Interviewer: The target is an antibiotic biosynthesis monooxygenase domain-containing protein from Fluviicola.

Target sequence: MFTVSYRFKIHSKQNELFEESWKEVTQLIYEYCGSLGSRLYKSDGNSYFGIAQWPDKQTWEESNLEDFDTNDWRSKMRACCESMEKLDELELIHDLWAEKAF

Starting minibinder: HEPSEEAIEEFEEAMEEFKEAIEEFEEAVEEAKEVGAPRRDMLEAQLRRARKLYERDAKLGDPKPAKLIKAAAKKLRRYAELVREAVAEAQ

This is the structural model for those sequences.
Amino acid sequence: MFTVSYRFKIHSKQNELFEESWKEVTQLIYEYCGSLGSRLYKSDGNSYFGIAQWPDKQTWEESNLEDFDTNDWRSKMRACCESMEKLDELELIHDLWAEKAF
Amino acid sequence: HEPSEEAIEEFEEAMEEFKEAIEEFEEAVEEAKEVGAPRRDMLEAQLRRARKLYERDAKLGDPKPAKLIKAAAKKLRRYAELVREAVAEAQ
């Protein structure tokens, strides 16, 4: 299983729109692009960390929202960002979240 | 614009493709369970979510574009292939 992590830095007063647009983009990639799920974390200030899980790197690389994102949620999300950076491409080794681990 | 007769037919075809992809993924999940593959609970969760998406889209009064449904089917088939490849390599 392939995981991608991102850091987002958000313009002042854009947090609510960013959180909404991120959710909408994530729902599209989950429903139609083959994503296996995502989590978004807020850190100090206007900084966010996100992870998305995929069956493999190819499925992630072949995901394309242009035909699916009729409300331009990706553009709205990007407009909220001072920066949006891919951090790491990761392989899941252990899945030990409390519901699954215990 | 109202959906054309062609668009409705394409949607119905795409829904059949998605149903078939779900069946293929279910078979891959059963194979993984038989060999005790890791993360079986995640695979079962993804199968349940795919079925829920199928049921939601089948019940909508406004058909989704066929290309959305076909893309979902293609991605699920890809995942089924990866699962079966992992099972084969473990044996």

Designer: Every structure and binding outcome here is computed, and none is measured.

Interviewer: What does Ala71Lys do to the starting binder?

Designer: It is predicted to strengthen binding greatly, and becomes the working design. In helix 3, alanine touches only the target's Phe68. Lysine lies against target Cys33 and hydrogen bonds to the backbone of Glu62 and Asn64. Its reach probably explains the gain, which comes despite a lost salt bridge between binder Lys67 and target Asp67.

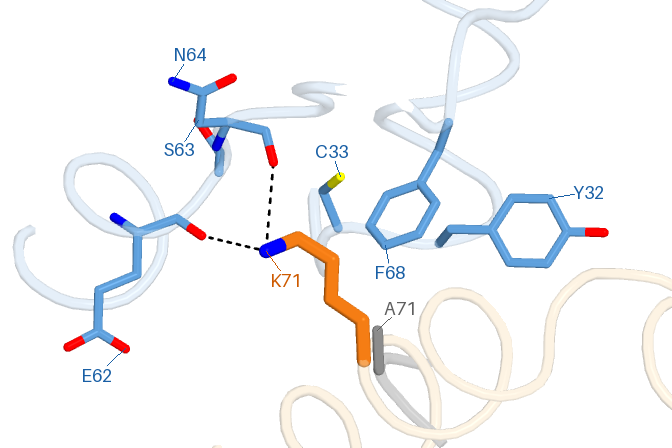
Ala71Lys near target Cys33, Glu62, Asn64 and Phe68, with the old side chain gray, the new one orange and target residues blue. In every panel, a dashed line is a polar contact in that particular model; the discussion ignores those that don't recur across predictions.

Interviewer: And adding Leu68Ile+Lys75Asp, in the same helix?

Designer: Predicted binding is sharply reduced. Isoleucine keeps leucine's contacts with target Tyr32 and Phe68. Aspartate loses lysine's backbone hydrogen bonds to target Thr59 and Glu62, and replaces a salt bridge to Glu62 with a like charge. Repulsion is a plausible cause, though the mutations come together.

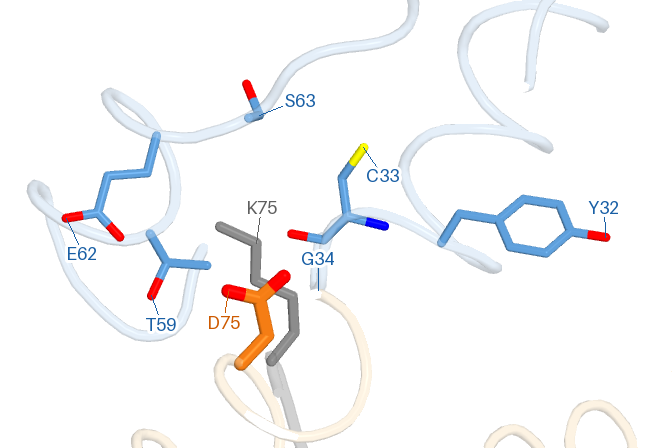
Lys75Asp beside target Cys33, Gly34, Thr59 and Glu62.

Interviewer: What about Leu68Glu alone?

Designer: That is predicted to weaken binding severely. Leucine rests against the target's Tyr32 and Phe68 rings, where a charge would probably be costly to bury. The candidate has no reliable placement, so its new contacts are unknown.

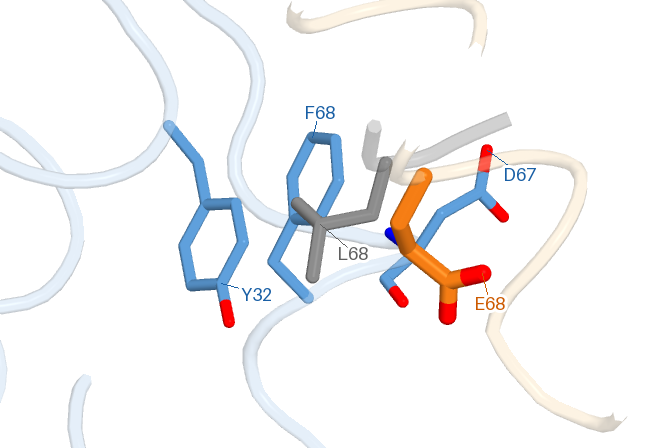
Leu68Glu with target Tyr32, Asp67 and Phe68.

Interviewer: How does Leu53Val+Ile69Leu fare?

Designer: Predicted binding is improved, and both mutations join the working design. Valine in helix 2 keeps the contacts with target Glu31 and Tyr32. In helix 3, Leu69 reaches Tyr32, whereas isoleucine had no steady partner, and binder Pro65 meets that ring too. Closer packing around the tyrosine may be the benefit, but neither mutation can take sole credit.

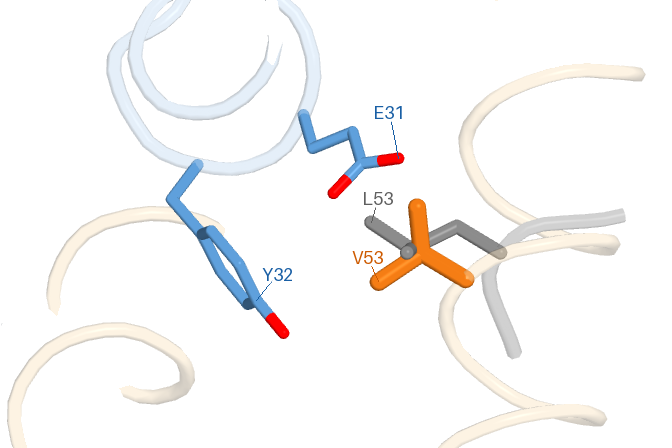
Leu53Val next to target Glu31 and Tyr32.

Interviewer: What happens with Leu82Phe?

Designer: Predicted binding is greatly reduced. Leucine in helix 3 sits against target Pro55 and Asp56, while phenylalanine finds no lasting contact. The rigid ring seems a poor fit for this loop.

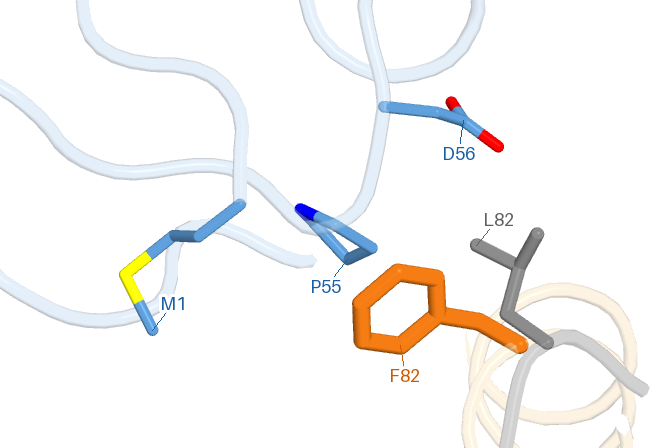
Leu82Phe near target Met1, Pro55 and Asp56.

Interviewer: And Asp41Arg, in helix 2?

Designer: It is predicted to weaken binding markedly. Aspartate lies near the target's Glu99, so reversing its charge might look helpful, yet the candidate cannot be placed with confidence. The contacts do not explain this result.

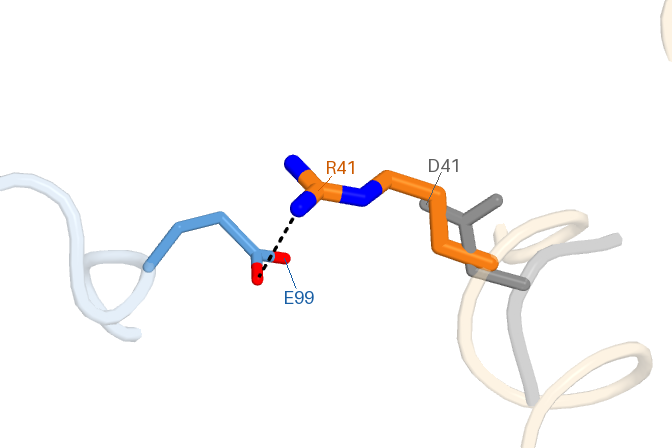
Asp41Arg with target Glu99.

Interviewer: What comes of Leu69Trp+Lys75Val?

Designer: A large reduction in predicted binding, with no dependable bound structure. Tryptophan may crowd target Tyr32 where leucine fits, and valine cannot reproduce lysine's bonds to target Thr59 and Glu62. Either mutation could be responsible.

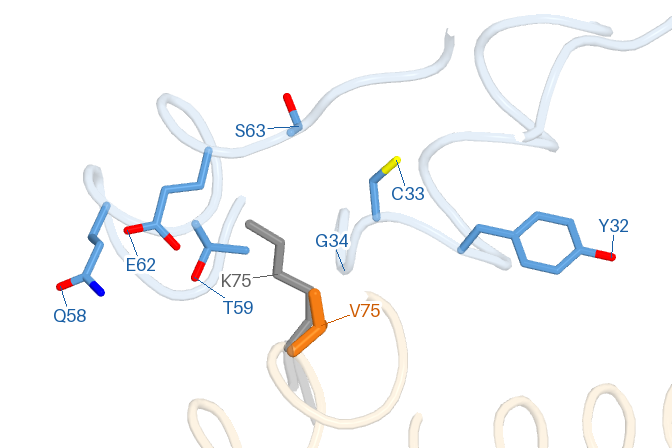
Lys75Val among target Cys33, Gly34, Thr59 and Glu62.

Interviewer: How about Leu68Ile+Lys75Ala?

Designer: This pair is predicted to strengthen binding, and is carried into the working design. Isoleucine holds the same target residues as leucine: Tyr32, Leu65 and Phe68. Alanine gives up lysine's polar bonds and only grazes target Cys33 and Gly34, so the contacts offer no clear reason for the gain. Those bonds are evidently dispensable here. Since Ile68 also accompanied Asp75, the aspartate now looks the likelier problem in that earlier candidate.

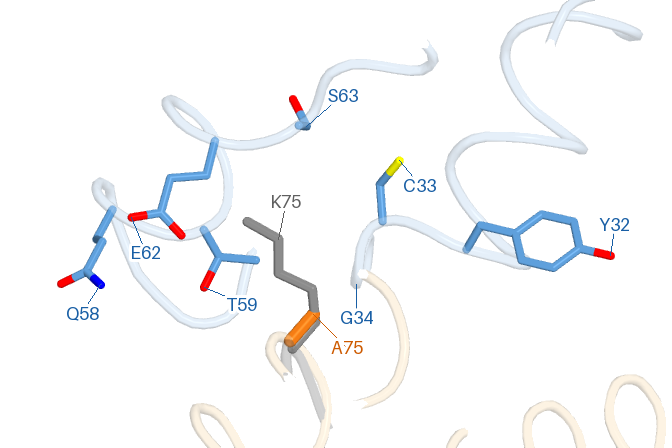
Lys75Ala facing target Cys33, Gly34, Thr59 and Glu62.

Interviewer: What does Arg78Ser+Tyr79Ile do?

Designer: Predicted binding is much reduced. Serine loses arginine's salt bridge to target Asp56 and just brushes Thr59. Isoleucine keeps tyrosine's contact with target Pro55 but misses Leu36. Together, the shorter side chains probably loosen this stretch of helix 3 from the target.

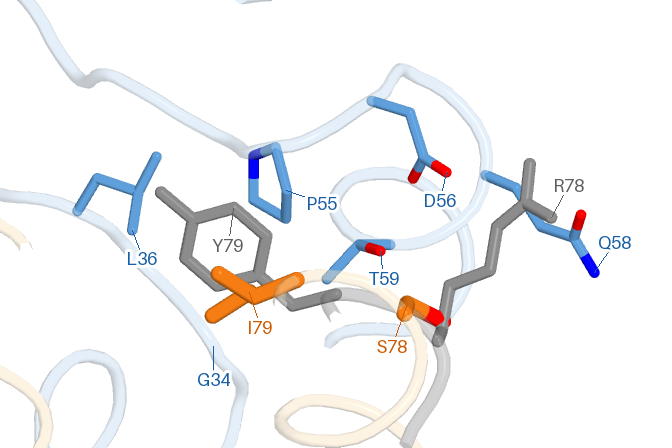
Arg78Ser+Tyr79Ile with target Leu36, Pro55, Asp56 and Thr59.

Interviewer: And Gln46Leu+Arg49Glu?

Designer: They are predicted to weaken binding greatly, leaving the binder's position uncertain. In the working design's helix 2, Gln46 touches target Leu36, while Arg49 lies along target Tyr30 and hydrogen bonds to its backbone. Glutamate cannot donate that bond and may be repelled by target Glu31, though the leucine could also contribute.

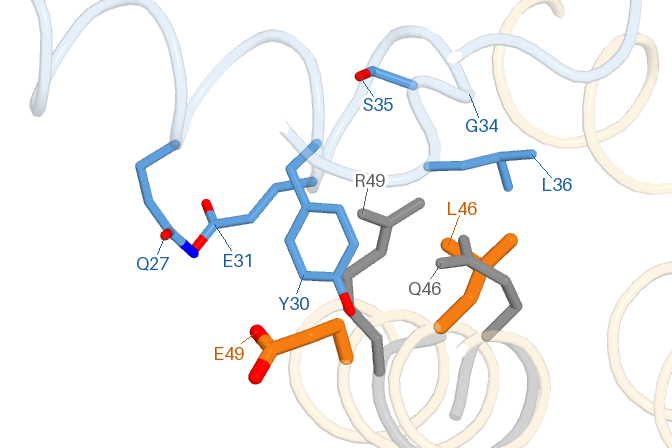
Gln46Leu+Arg49Glu near target Tyr30, Glu31 and Leu36.

Interviewer: What is the effect of Ile68Val?

Designer: Predicted binding is essentially unchanged, so isoleucine stays. Valine still meets target Tyr32, Leu65 and Phe68, and adds Glu66. A slightly smaller hydrophobic side chain appears sufficient for this patch.

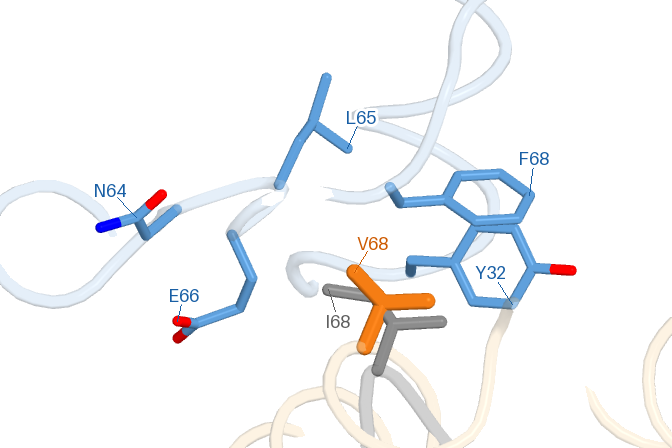
Ile68Val among target Tyr32, Leu65, Glu66 and Phe68.

Interviewer: And Glu81Arg?

Designer: It leaves predicted binding about the same and is not kept. Neither side chain at this helix 3 position steadily engages the target, which probably explains the tolerance. Binder Arg78 gains a hydrogen bond to target Gln58, without evident benefit.

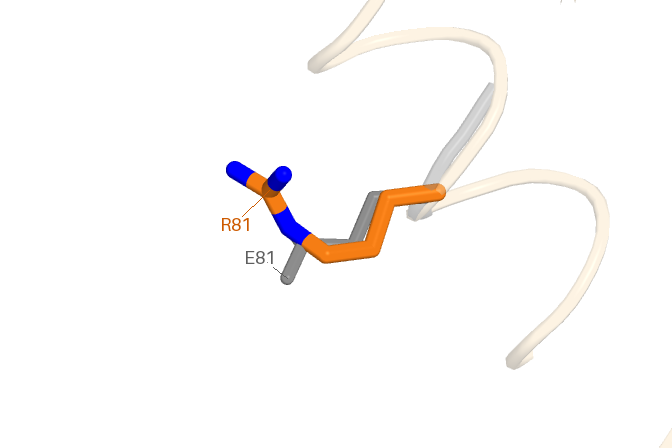
Glu81Arg, with no target residue close enough to be drawn.

Interviewer: How does Met42Ile compare?

Designer: Predicted binding holds level, and methionine remains. Both residues reach from helix 2 to target Met1 and Leu36, suggesting that either hydrophobic shape serves.

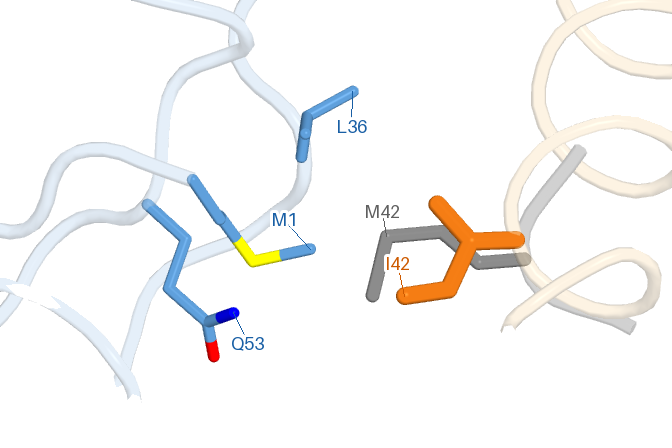
Met42Ile beside target Met1, Leu36 and Gln53.

Interviewer: What about Arg49Gln+Val53Leu?

Designer: There is no appreciable change in predicted binding, so the working design stands. Glutamine stays against target Tyr30 without arginine's backbone hydrogen bond, and leucine covers target Glu31 and Tyr32 as valine does. That bond seems optional, at least in this pairing.

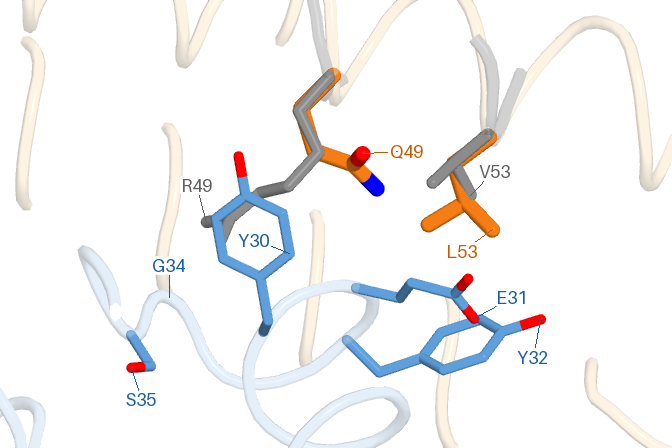
Arg49Gln+Val53Leu with target Tyr30, Glu31 and Tyr32.

Interviewer: And Arg49Tyr by itself?

Designer: It is predicted to weaken binding. Tyrosine touches target Tyr30 and Glu31, trading the backbone hydrogen bond for one to Glu31, while binder Met42 loses target Leu36. Since glutamine manages without the backbone bond, the likelier cost is a bulky ring shifting helix 2.

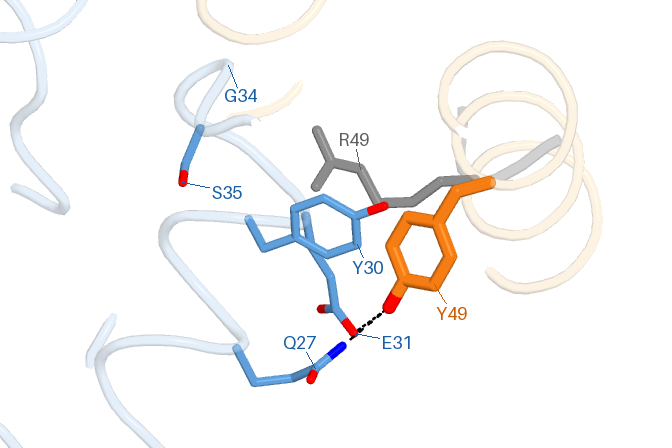
Arg49Tyr near target Tyr30 and Glu31.

Interviewer: Where does Arg56Pro+Ala75Thr land?

Designer: Predicted binding is heavily reduced, and no trustworthy arrangement emerges. Binder Arg56 forms a salt bridge with target Glu31 and a hydrogen bond to Tyr32. Proline can supply neither and may distort helix 2. Threonine also adds a branched side chain near target Cys33 and Gly34, so the blame cannot be assigned.

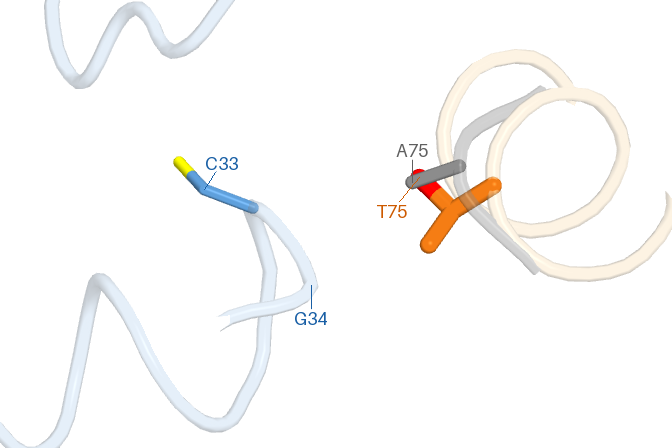
Ala75Thr beside target Cys33 and Gly34.

Interviewer: What does Val53Met give?

Designer: Much weaker predicted binding. Methionine still touches target Glu31 and Tyr32, but binder Asp57 loses its hydrogen bond to Tyr32, binder Leu69 leaves that ring, and binder Pro65 parts from target Phe68. Leucine is tolerated here, so methionine's longer reach may be what unsettles its neighbors.

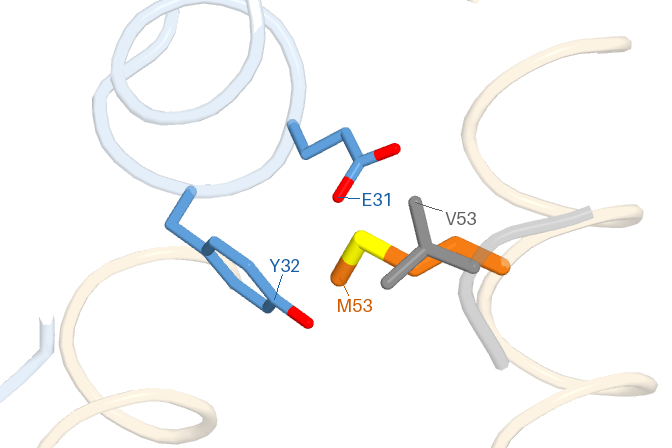
Val53Met with target Glu31 and Tyr32.

Interviewer: And Arg56Asn+Ala75Trp?

Designer: This candidate is predicted to weaken binding substantially. Asparagine loses arginine's hold on target Glu31 and Tyr32, while tryptophan makes fuller contact than alanine with target Cys33 and Gly34. The added packing may fail to repay the lost bonds, or the bulk may itself be harmful.

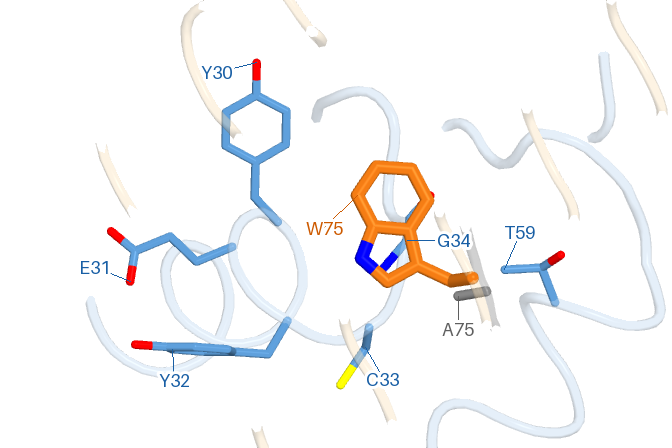
Ala75Trp near target Tyr32, Cys33, Gly34 and Thr59.

Interviewer: How does Arg49Phe+Val53Ala do?

Designer: Predicted binding is strongly reduced, with no convincing bound arrangement to inspect. Phenylalanine replaces the flexible arginine beside target Tyr30 with a ring, and alanine offers less surface than valine to target Glu31 and Tyr32. Both could cost something.

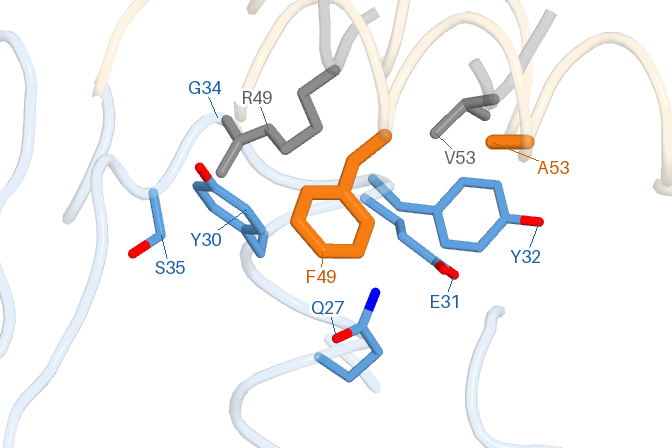
Arg49Phe+Val53Ala alongside target Tyr30, Glu31 and Tyr32.

Interviewer: Which candidate is best overall?

Designer: The one carrying Leu53Val+Leu68Ile+Ile69Leu+Ala71Lys+Lys75Ala. Its predicted binding is greatly improved over the start, and its interface is modelled with confidence.

Its sequence: HEPSEEAIEEFEEAMEEFKEAIEEFEEAVEEAKEVGAPRRDMLEAQLRRARKVYERDAKLGDPKPAKILKKAAKALRRYAELVREAVAEAQ

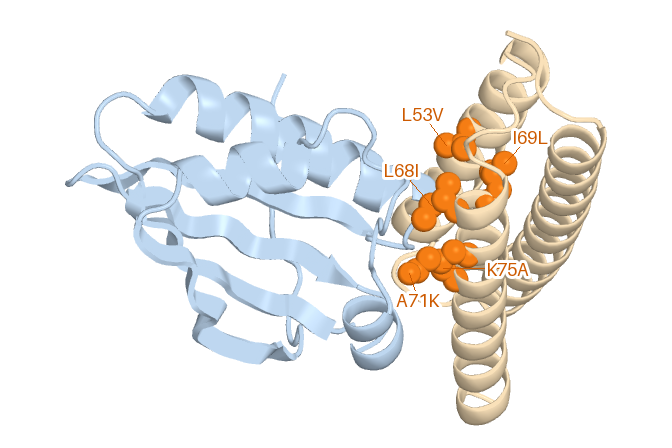
The whole final complex, with the target pale blue, the binder pale orange and side chains that differ from the start as orange spheres.

Interviewer: So what does this target want from a binder?

Designer: The predictions favor a close fit around target Tyr32. Binder Val53, Ile68, Leu69 and Ala72 supply aliphatic packing, Arg56 and Asp57 hydrogen bond to the tyrosine, and Arg56 also pairs with target Glu31. The clearest single gain is lysine at binder position 71, which in the final model reaches the backbone of target Glu62 and forms a salt bridge with Glu66. Alanine suits binder position 75 alongside Ile68.

Around target Leu36, Pro55 and Asp56, they favor keeping binder Arg78, Tyr79 and Leu82. Binder position 42 accepts methionine or isoleucine, and position 49 suits a flexible polar residue such as arginine or glutamine against target Tyr30.

On the binder, the predictions argue against glutamate at 68, methionine at 53, arginine at 41, and aromatic rings at 49 or 82. Aspartate at 75 and replacing Arg56 also look unfavorable, though that evidence comes only from paired mutations.